# Side-chain replacements in a minibinder against a DUF2513 domain-containing protein

The target was a DUF2513 domain-containing protein, and the starting design was a helical minibinder of 66 residues. All structures and binding effects described here were computed, not measured.

Target sequence: MSEIIENISFQEYCLTRNRVAILLNILGKEHKKDTTQEKLIISDFFLKFPELISDEIELGRFDIKYSYFHWKPNYKLYNAVLADLLARNIITFNSLNNRYFITDKGEKFVIELFSEEGIDWSKILQSCDFIVSKVLNKTVSAGQTMIQSKLDCIRGN

Starting design: GMTKLEKIIKKYFNQLEDLAGFVKNALKYIPKTPEEIKALLEHVAREGKKIIEQWKQALKEWAEEQ

Computed backbone of the complex, before any changes:
Amino acid sequence: MSEIIENISFQEYCLTRNRVAILLNILGKEHKKDTTQEKLIISDFFLKFPELISDEIELGRFDIKYSYFHWKPNYKLYNAVLADLLARNIITFNSLNNRYFITDKGEKFVIELFSEEGIDWSKILQSCDFIVSKVLNKTVSAGQTMIQSKLDCIRGN
Amino acid sequence: GMTKLEKIIKKYFNQLEDLAGFVKNALKYIPKTPEEIKALLEHVAREGKKIIEQWKQALKEWAEEQ
């Protein structure tokens, strides 16, 4: 279990919020994936660190001084981010299955992000394709083990 | 479509709205102590100042193009 640290920046909050909205947008308004809070946190690891998807690590978006030792889930951050997205009606929550979904307003929000931010769609789609096919189909425990395995591999180098 | 001035105004208003949302949700969910609350509010003040200064610079550049 990660200990929660109150080191929260406005930049990290906005980036985290945007990544969650983007992933849910790619899944669409109706899907059968297990988009619970825990699964979104696990999925967000691979959105934050796309270089860890590949077995051949190239540190394009991250350098060594930032990437390997700063991943710890900040549950309070995700609580705040999900509350923001819900309050703005960008996402919705189904209490019967504890899953989050993008809304119509959320689809427009994501389109505006790509228009204003100059985001490379191809890289985002590659990361999300991995998440959909290799992460969201696993249990929470298996997903956490996958993350730990990737981190252990890097620390052994 | 939107004019360049309208795009500048929309961009920085959106950033201020994001900052307001951050303050609201962060205070509700994140700090536990008065010291943590103070640190958060000081951080917010710095981020707000950055947004305002960037807005001023963008408007100055727009005005020079007129």

Helix 1 of the binder supplied most of the interface. Its Asp18, Leu19 and Phe22 gathered around target Phe10, with Asp18 also forming salt bridges to target Arg17 and Arg88. Binder Asn25 hydrogen-bonded to target Tyr13 and, with binder Tyr29 and Ile30, lay along the target helix bearing Lys76, Ala80 and Asp84. Binder Lys10 paired with target Glu112.

From helix 2, His43 and Glu47 also reached target Phe10. Like charges sat close together where binder Lys32 approached target Lys76 and binder Glu36 approached target Glu6.

Each variant was made from the best design so far, called the template, and compared with it. All replacements were in the binder.

## 1. Gly21Phe

The binding prediction for Gly21Phe improved relative to the starting design. Gly21, in helix 1, had only grazed target Tyr13 and Asp84, whereas the new ring rested against target Asp84 and Arg88. A flat aromatic face can lie along an arginine side chain, and replacing glycine tends to steady a helix, so either effect may have helped. This variant became the template.

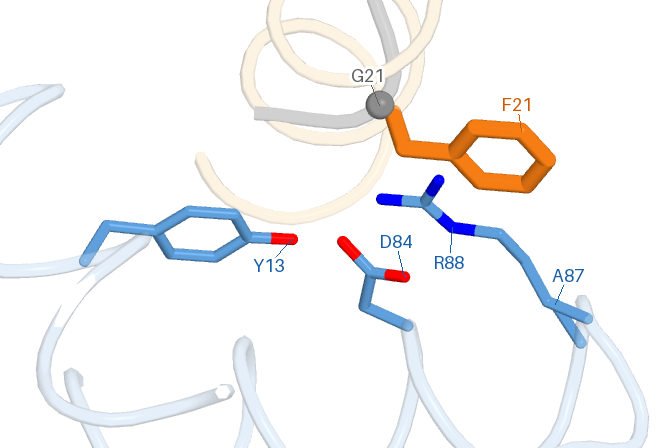
Gly21Phe with target Tyr13, Asp84, Ala87 and Arg88, showing the old residue in gray, the new side chain in orange and the target residues in blue. In every panel, a dashed line is a polar contact in that particular model; the text follows the consensus of the predictions, so the two can differ.

## 2. Phe22Ile

Carrying Phe22Ile, the modelled complex appeared far less stable than the template. Phe22, in helix 1, had nestled among target Ile8, Ser9, Phe10 and Tyr13. With isoleucine, the binder could not be placed reliably. The shorter, branched side chain probably could not reproduce the ring's fit beside the two target aromatics.

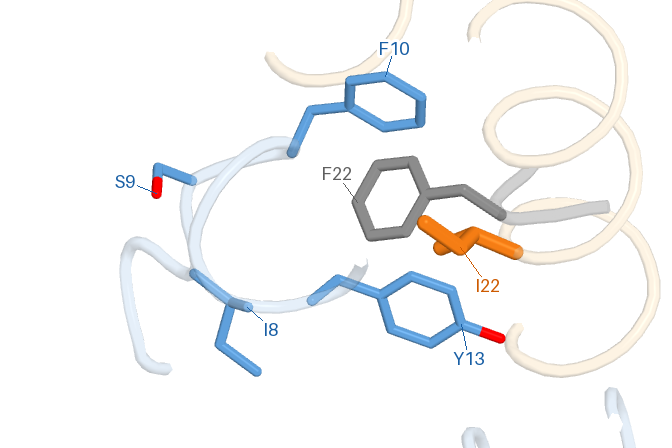
Phe22Ile with target Ile8, Ser9, Phe10 and Tyr13.

## 3. Phe22Leu

Swapping in Phe22Leu was predicted to leave a far weaker binder. Again, no dependable bound arrangement emerged. Leucine suits a helix better than isoleucine does, so the shared result suggested that this site needed the shape of the ring as well as its hydrophobicity. Phe22 stayed.

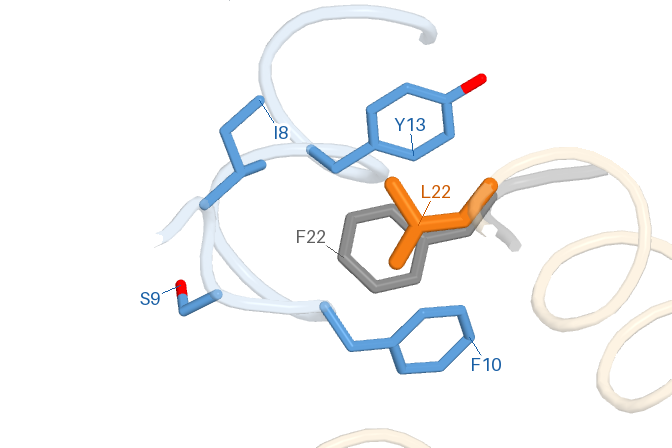
Phe22Leu with target Ile8, Ser9, Phe10 and Tyr13.

## 4. Lys38Glu

The computed reading on Lys38Glu was no real difference in affinity. Neither side chain at this helix 2 position kept a lasting contact with the target, which probably explained why reversing the charge mattered so little. The replacement was not carried forward.

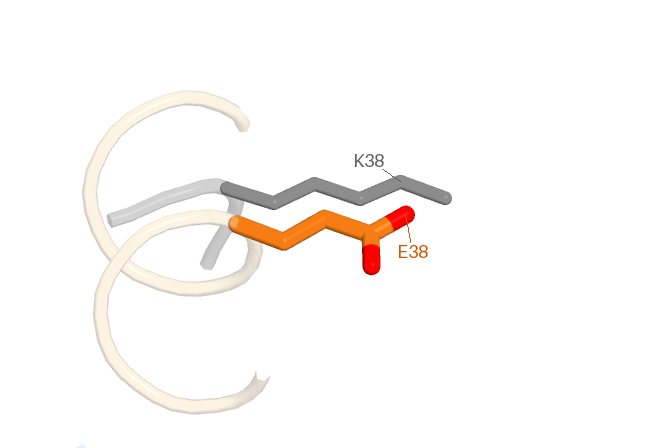
Lys38Glu, with no target residue near enough to be drawn.

## 5. Leu19Val

After Leu19Val, predicted binding moved downward from the template. Both side chains touched target Phe10 from helix 1, so the contacts alone did not explain the drop. Valine is shorter and less favorable in helices, and it may have covered the ring less well. Leu19 was retained.

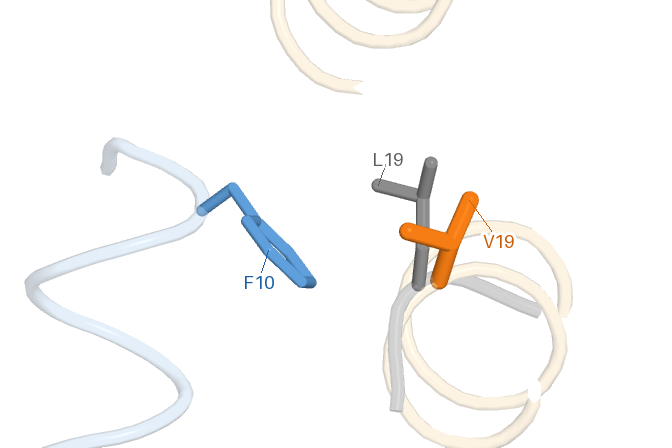
Leu19Val beside target Phe10.

## 6. Phe21Ser

The modelled outcome of Phe21Ser was a loss of binding. Serine made a hydrogen bond to target Arg88 but gave up the ring's packing against that residue and target Asp84. The small polar group apparently could not make up for the lost surface, and the template kept Phe21.

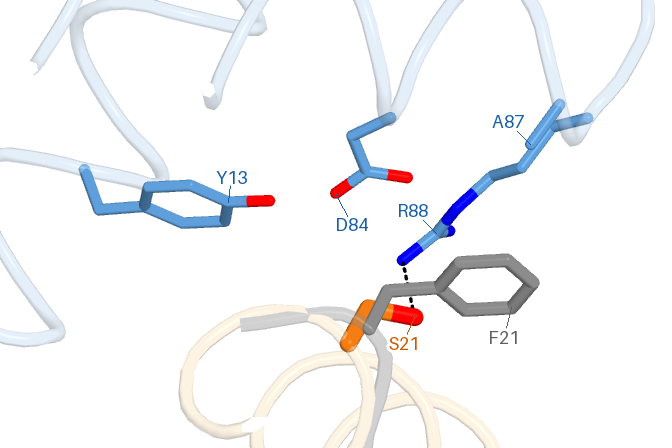
Phe21Ser with target Tyr13, Asp84, Ala87 and Arg88.

## 7. Phe21Tyr

The binding prediction for Phe21Tyr was essentially unchanged relative to the template. Tyrosine lay against target Asp84 and Arg88 just as phenylalanine had. This suggested that the ring did the useful work and the hydroxyl added little, despite the charged neighbors. Phe21 remained.

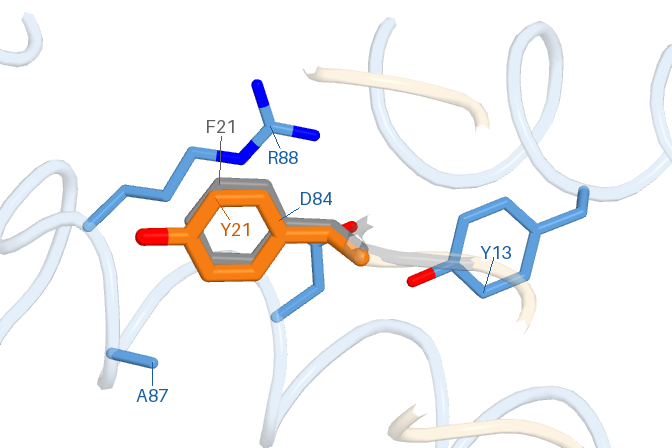
Phe21Tyr with target Tyr13, Asp84, Ala87 and Arg88.

## 8. Asp18Ile

With Asp18Ile, the computed complex appeared much less stable than the template. Asp18, in helix 1, had touched target Phe10 while pairing with target Arg17 and Arg88. The variant gave no trustworthy placement on the target. A likely reason was that a hydrocarbon side chain offered the two arginines neither a countercharge nor hydrogen bonds.

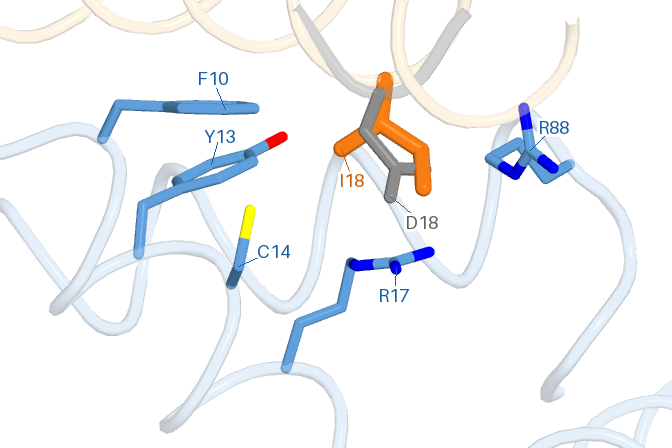
Asp18Ile with target Phe10, Tyr13, Cys14, Arg17 and Arg88.

## 9. Phe22Trp

Introducing Phe22Trp was predicted to make a much weaker binder. Tryptophan still met target Ile8, Ser9, Phe10 and Tyr13, and even added a hydrogen bond to the backbone of Ile8. However, binder Asn25 lost contact with target Ala83 and Asp84, so the larger ring may have nudged helix 1 out of place. Phenylalanine seemed to fit more precisely than either the smaller or the larger alternatives, and it was kept.

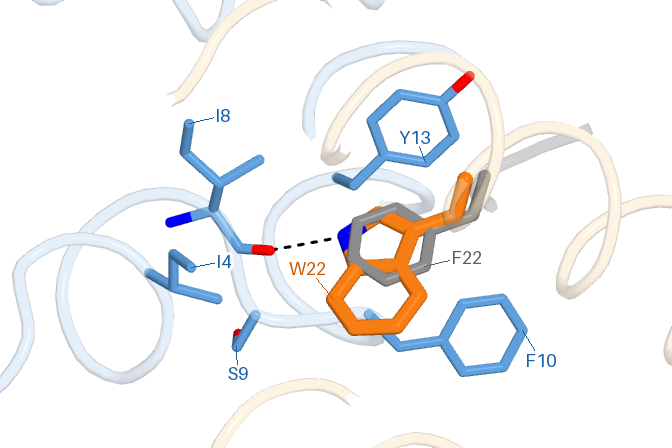
Phe22Trp with target Ile4, Ile8, Ser9, Phe10 and Tyr13.

## 10. Asp18Thr

The computed reading on Asp18Thr was a large loss in affinity. Threonine touched target Phe10, Tyr13 and Arg17 and hydrogen-bonded to target Arg17 and Arg88, but the salt bridges were gone. Binder Asn25 also parted from target Ala83 and Asp84. Together with Asp18Ile, this implied that the arginines favored a negative charge, for which neutral hydrogen bonds were a poor substitute. Asp18 stayed.

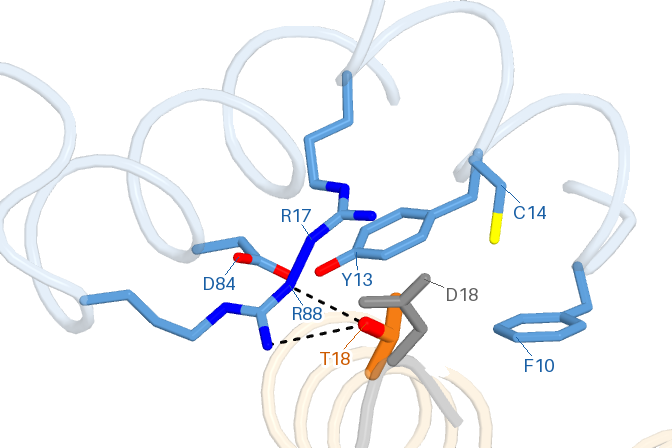
Asp18Thr with target Phe10, Tyr13, Arg17, Asp84 and Arg88.

## 11. Leu19Arg

After Leu19Arg, modelled binding fell far below the template. Leucine had leaned on target Phe10, while the arginine variant could not be positioned with any certainty. A long, charged side chain probably suited this nonpolar contact poorly. Leucine was retained, having outranked both valine and arginine.

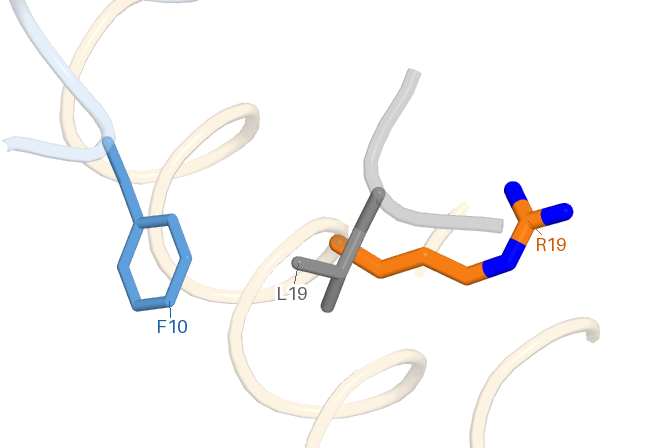
Leu19Arg beside target Phe10.

## 12. Ala26Lys

The predicted outcome of Ala26Lys was a large loss of binding. Ala26, in helix 1, had lightly brushed target Ala80, and lysine made only glancing contact with target Glu6, Asn7 and Ile8. Binder Asn25 separated from target Ala83 and Asp84, and binder Ile30 from target Ile8. These losses suggested too little room for a long side chain, although size and charge were not tested separately. Ala26 was kept.

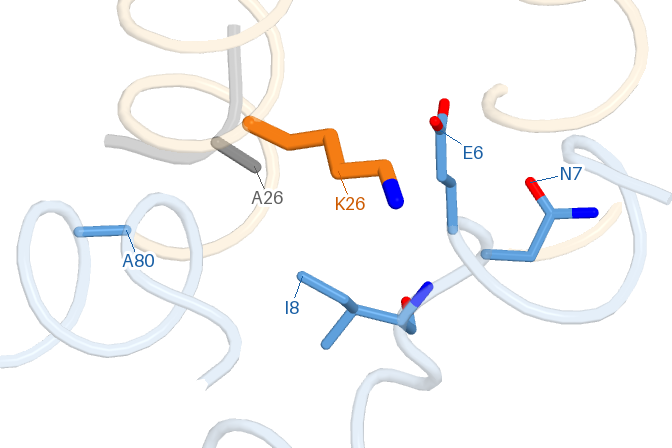
Ala26Lys with target Glu6, Asn7, Ile8 and Ala80.

## 13. Tyr29Asp

The binding prediction for Tyr29Asp weakened relative to the template. Near the end of helix 1, Tyr29 had covered target Asn79, Ala80 and Ala83, whereas aspartate touched target Lys76 instead. The small alanines probably offered a shallow surface suited to a broad ring, and proximity to an opposite charge did not compensate. Tyr29 remained.

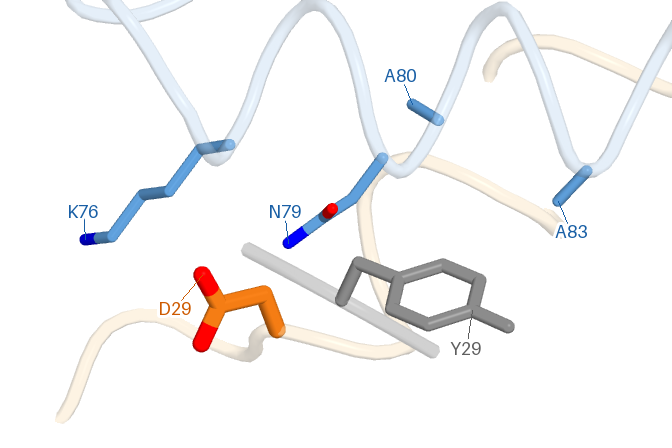
Tyr29Asp with target Lys76, Asn79, Ala80 and Ala83.

## 14. His43Trp

Carrying His43Trp, the modelled complex appeared far less stable than the template. His43, in helix 2, had rested on target Ser9 and hydrogen-bonded to the backbone of target Phe10. Tryptophan touched Phe10 but kept neither interaction. Binder Ile30 gained contact with target Ile4, while binder Tyr29 lost target Ala83. The bulkier ring probably both broke a specific polar contact and shifted the interface, and it was not adopted.

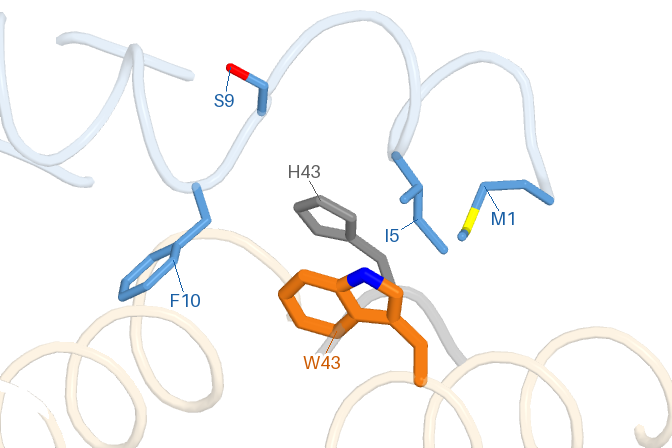
His43Trp with target Met1, Ile5, Ser9 and Phe10.

## 15. Glu35Phe

Swapping in Glu35Phe was predicted to leave about as good a binder. Glu35, in helix 2, had no regular partner on the target, and phenylalanine reached target Met1. Chain ends are often mobile, which may be why this added hydrophobic contact brought no clear benefit. The template kept Glu35.

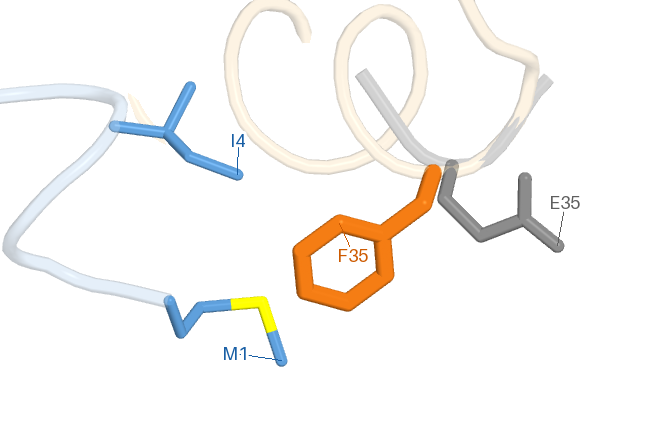
Glu35Phe with target Met1 and Ile4.

## 16. Pro31Ala

The computed reading on Pro31Ala was a gain in affinity. Position 31 lay in the loop between the helices, and neither residue there consistently touched the target. Next door, binder Ile30 gained contact with target Ala80, while binder Asn25 lost target Ala83 and Asp84.

Releasing proline's backbone constraint may have let the end of helix 1 settle differently, though the contacts did not establish this. The same Asn25 losses had accompanied several much poorer variants, so they were unlikely to explain those drops alone. This variant, carrying Phe21 and Ala31, became the template.

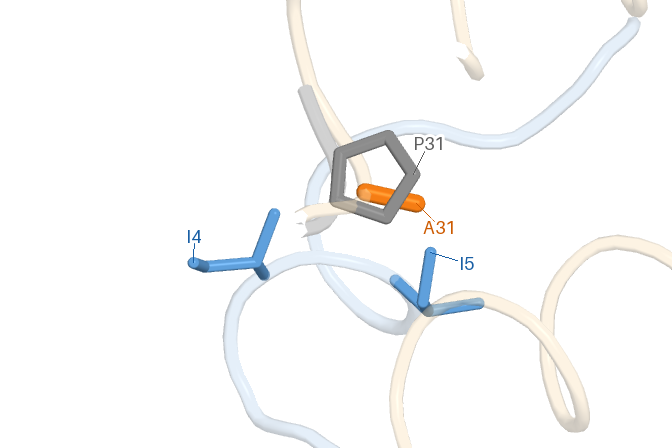
Pro31Ala with target Ile4 and Ile5.

## 17. Lys38Glu

After Lys38Glu on the new template, predicted binding moved neither clearly up nor down. Position 38 still made no sustained target contact with either side chain, so the altered loop had apparently not made its charge matter. Lys38 stayed.

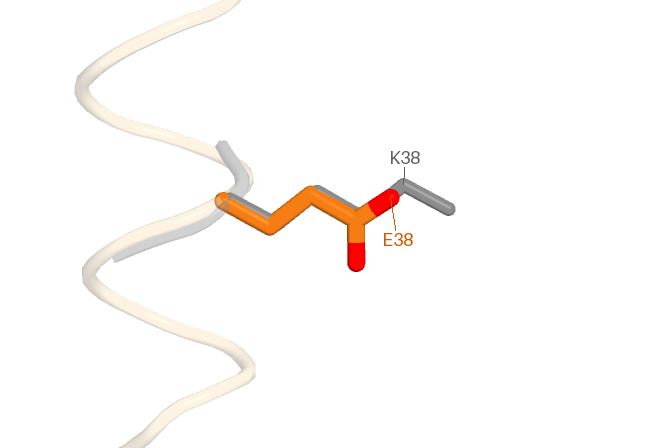
Lys38Glu, with no target residue close enough to appear.

## 18. Lys50Asn

The modelled outcome of Lys50Asn was no real change in binding. Neither residue engaged the target steadily from this helix 2 position, consistent with little effect from shortening the side chain and removing its charge. The replacement was not kept.

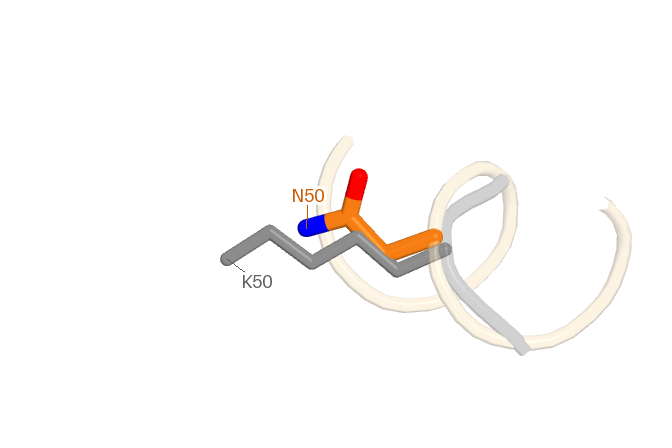
Lys50Asn, with no target residue within drawing range.

## 19. Phe21Tyr

With Ala31 in place, the binding prediction for Phe21Tyr was about unchanged relative to the template. Both rings again rested against target Asp84 and Arg88, supporting the inference that either aromatic served here. Phe21 was retained.

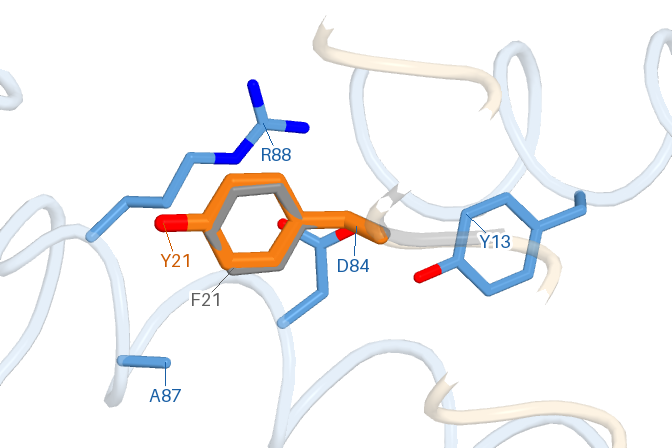
Phe21Tyr with target Tyr13, Asp84, Ala87 and Arg88.

## The best design

The best design carried Gly21Phe and Pro31Ala. It was predicted to bind far better than the starting design, and its interface was modelled with confidence. The contacts around target Phe10 persisted, while binder Glu17 formed a salt bridge with target Arg88 and binder Glu36 lay against target Ile4.

Final sequence: GMTKLEKIIKKYFNQLEDLAFFVKNALKYIAKTPEEIKALLEHVAREGKKIIEQWKQALKEWAEEQ

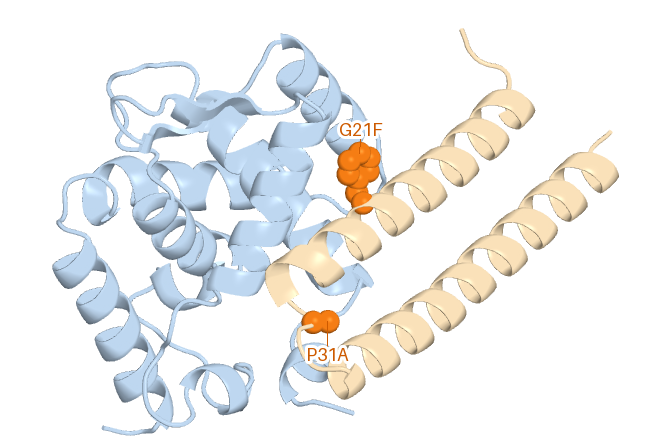
The whole final complex, with the target in pale blue, the binder in pale orange and the side chains that differ from the start as orange spheres.

## What this target wants from a binder

The predictions favored a close fit around target Phe10 and a countercharge for target Arg17 and Arg88. On the binder, that meant negatively charged aspartate at 18, nonpolar leucine at 19, phenylalanine at 22, and histidine at 43 to hydrogen-bond with the target backbone. Along the target helix running past Ala80 to Arg88, they favored phenylalanine or tyrosine at binder position 21, a small alanine at 26 and a broad tyrosine ring at 29. Alanine was preferred to proline at loop position 31, probably through an indirect effect.

The predictions argued against removing the charge at binder position 18, shortening the side chain at 19, resizing it at 22 or enlarging it at 43. They also disfavored the charged residues tried at 19, 26 and 29. The replacements at 35, 38 and 50 made little difference. New hydrogen bonds at 18, 21 and 22 did not rescue predicted binding when the favored charge or shape was lost.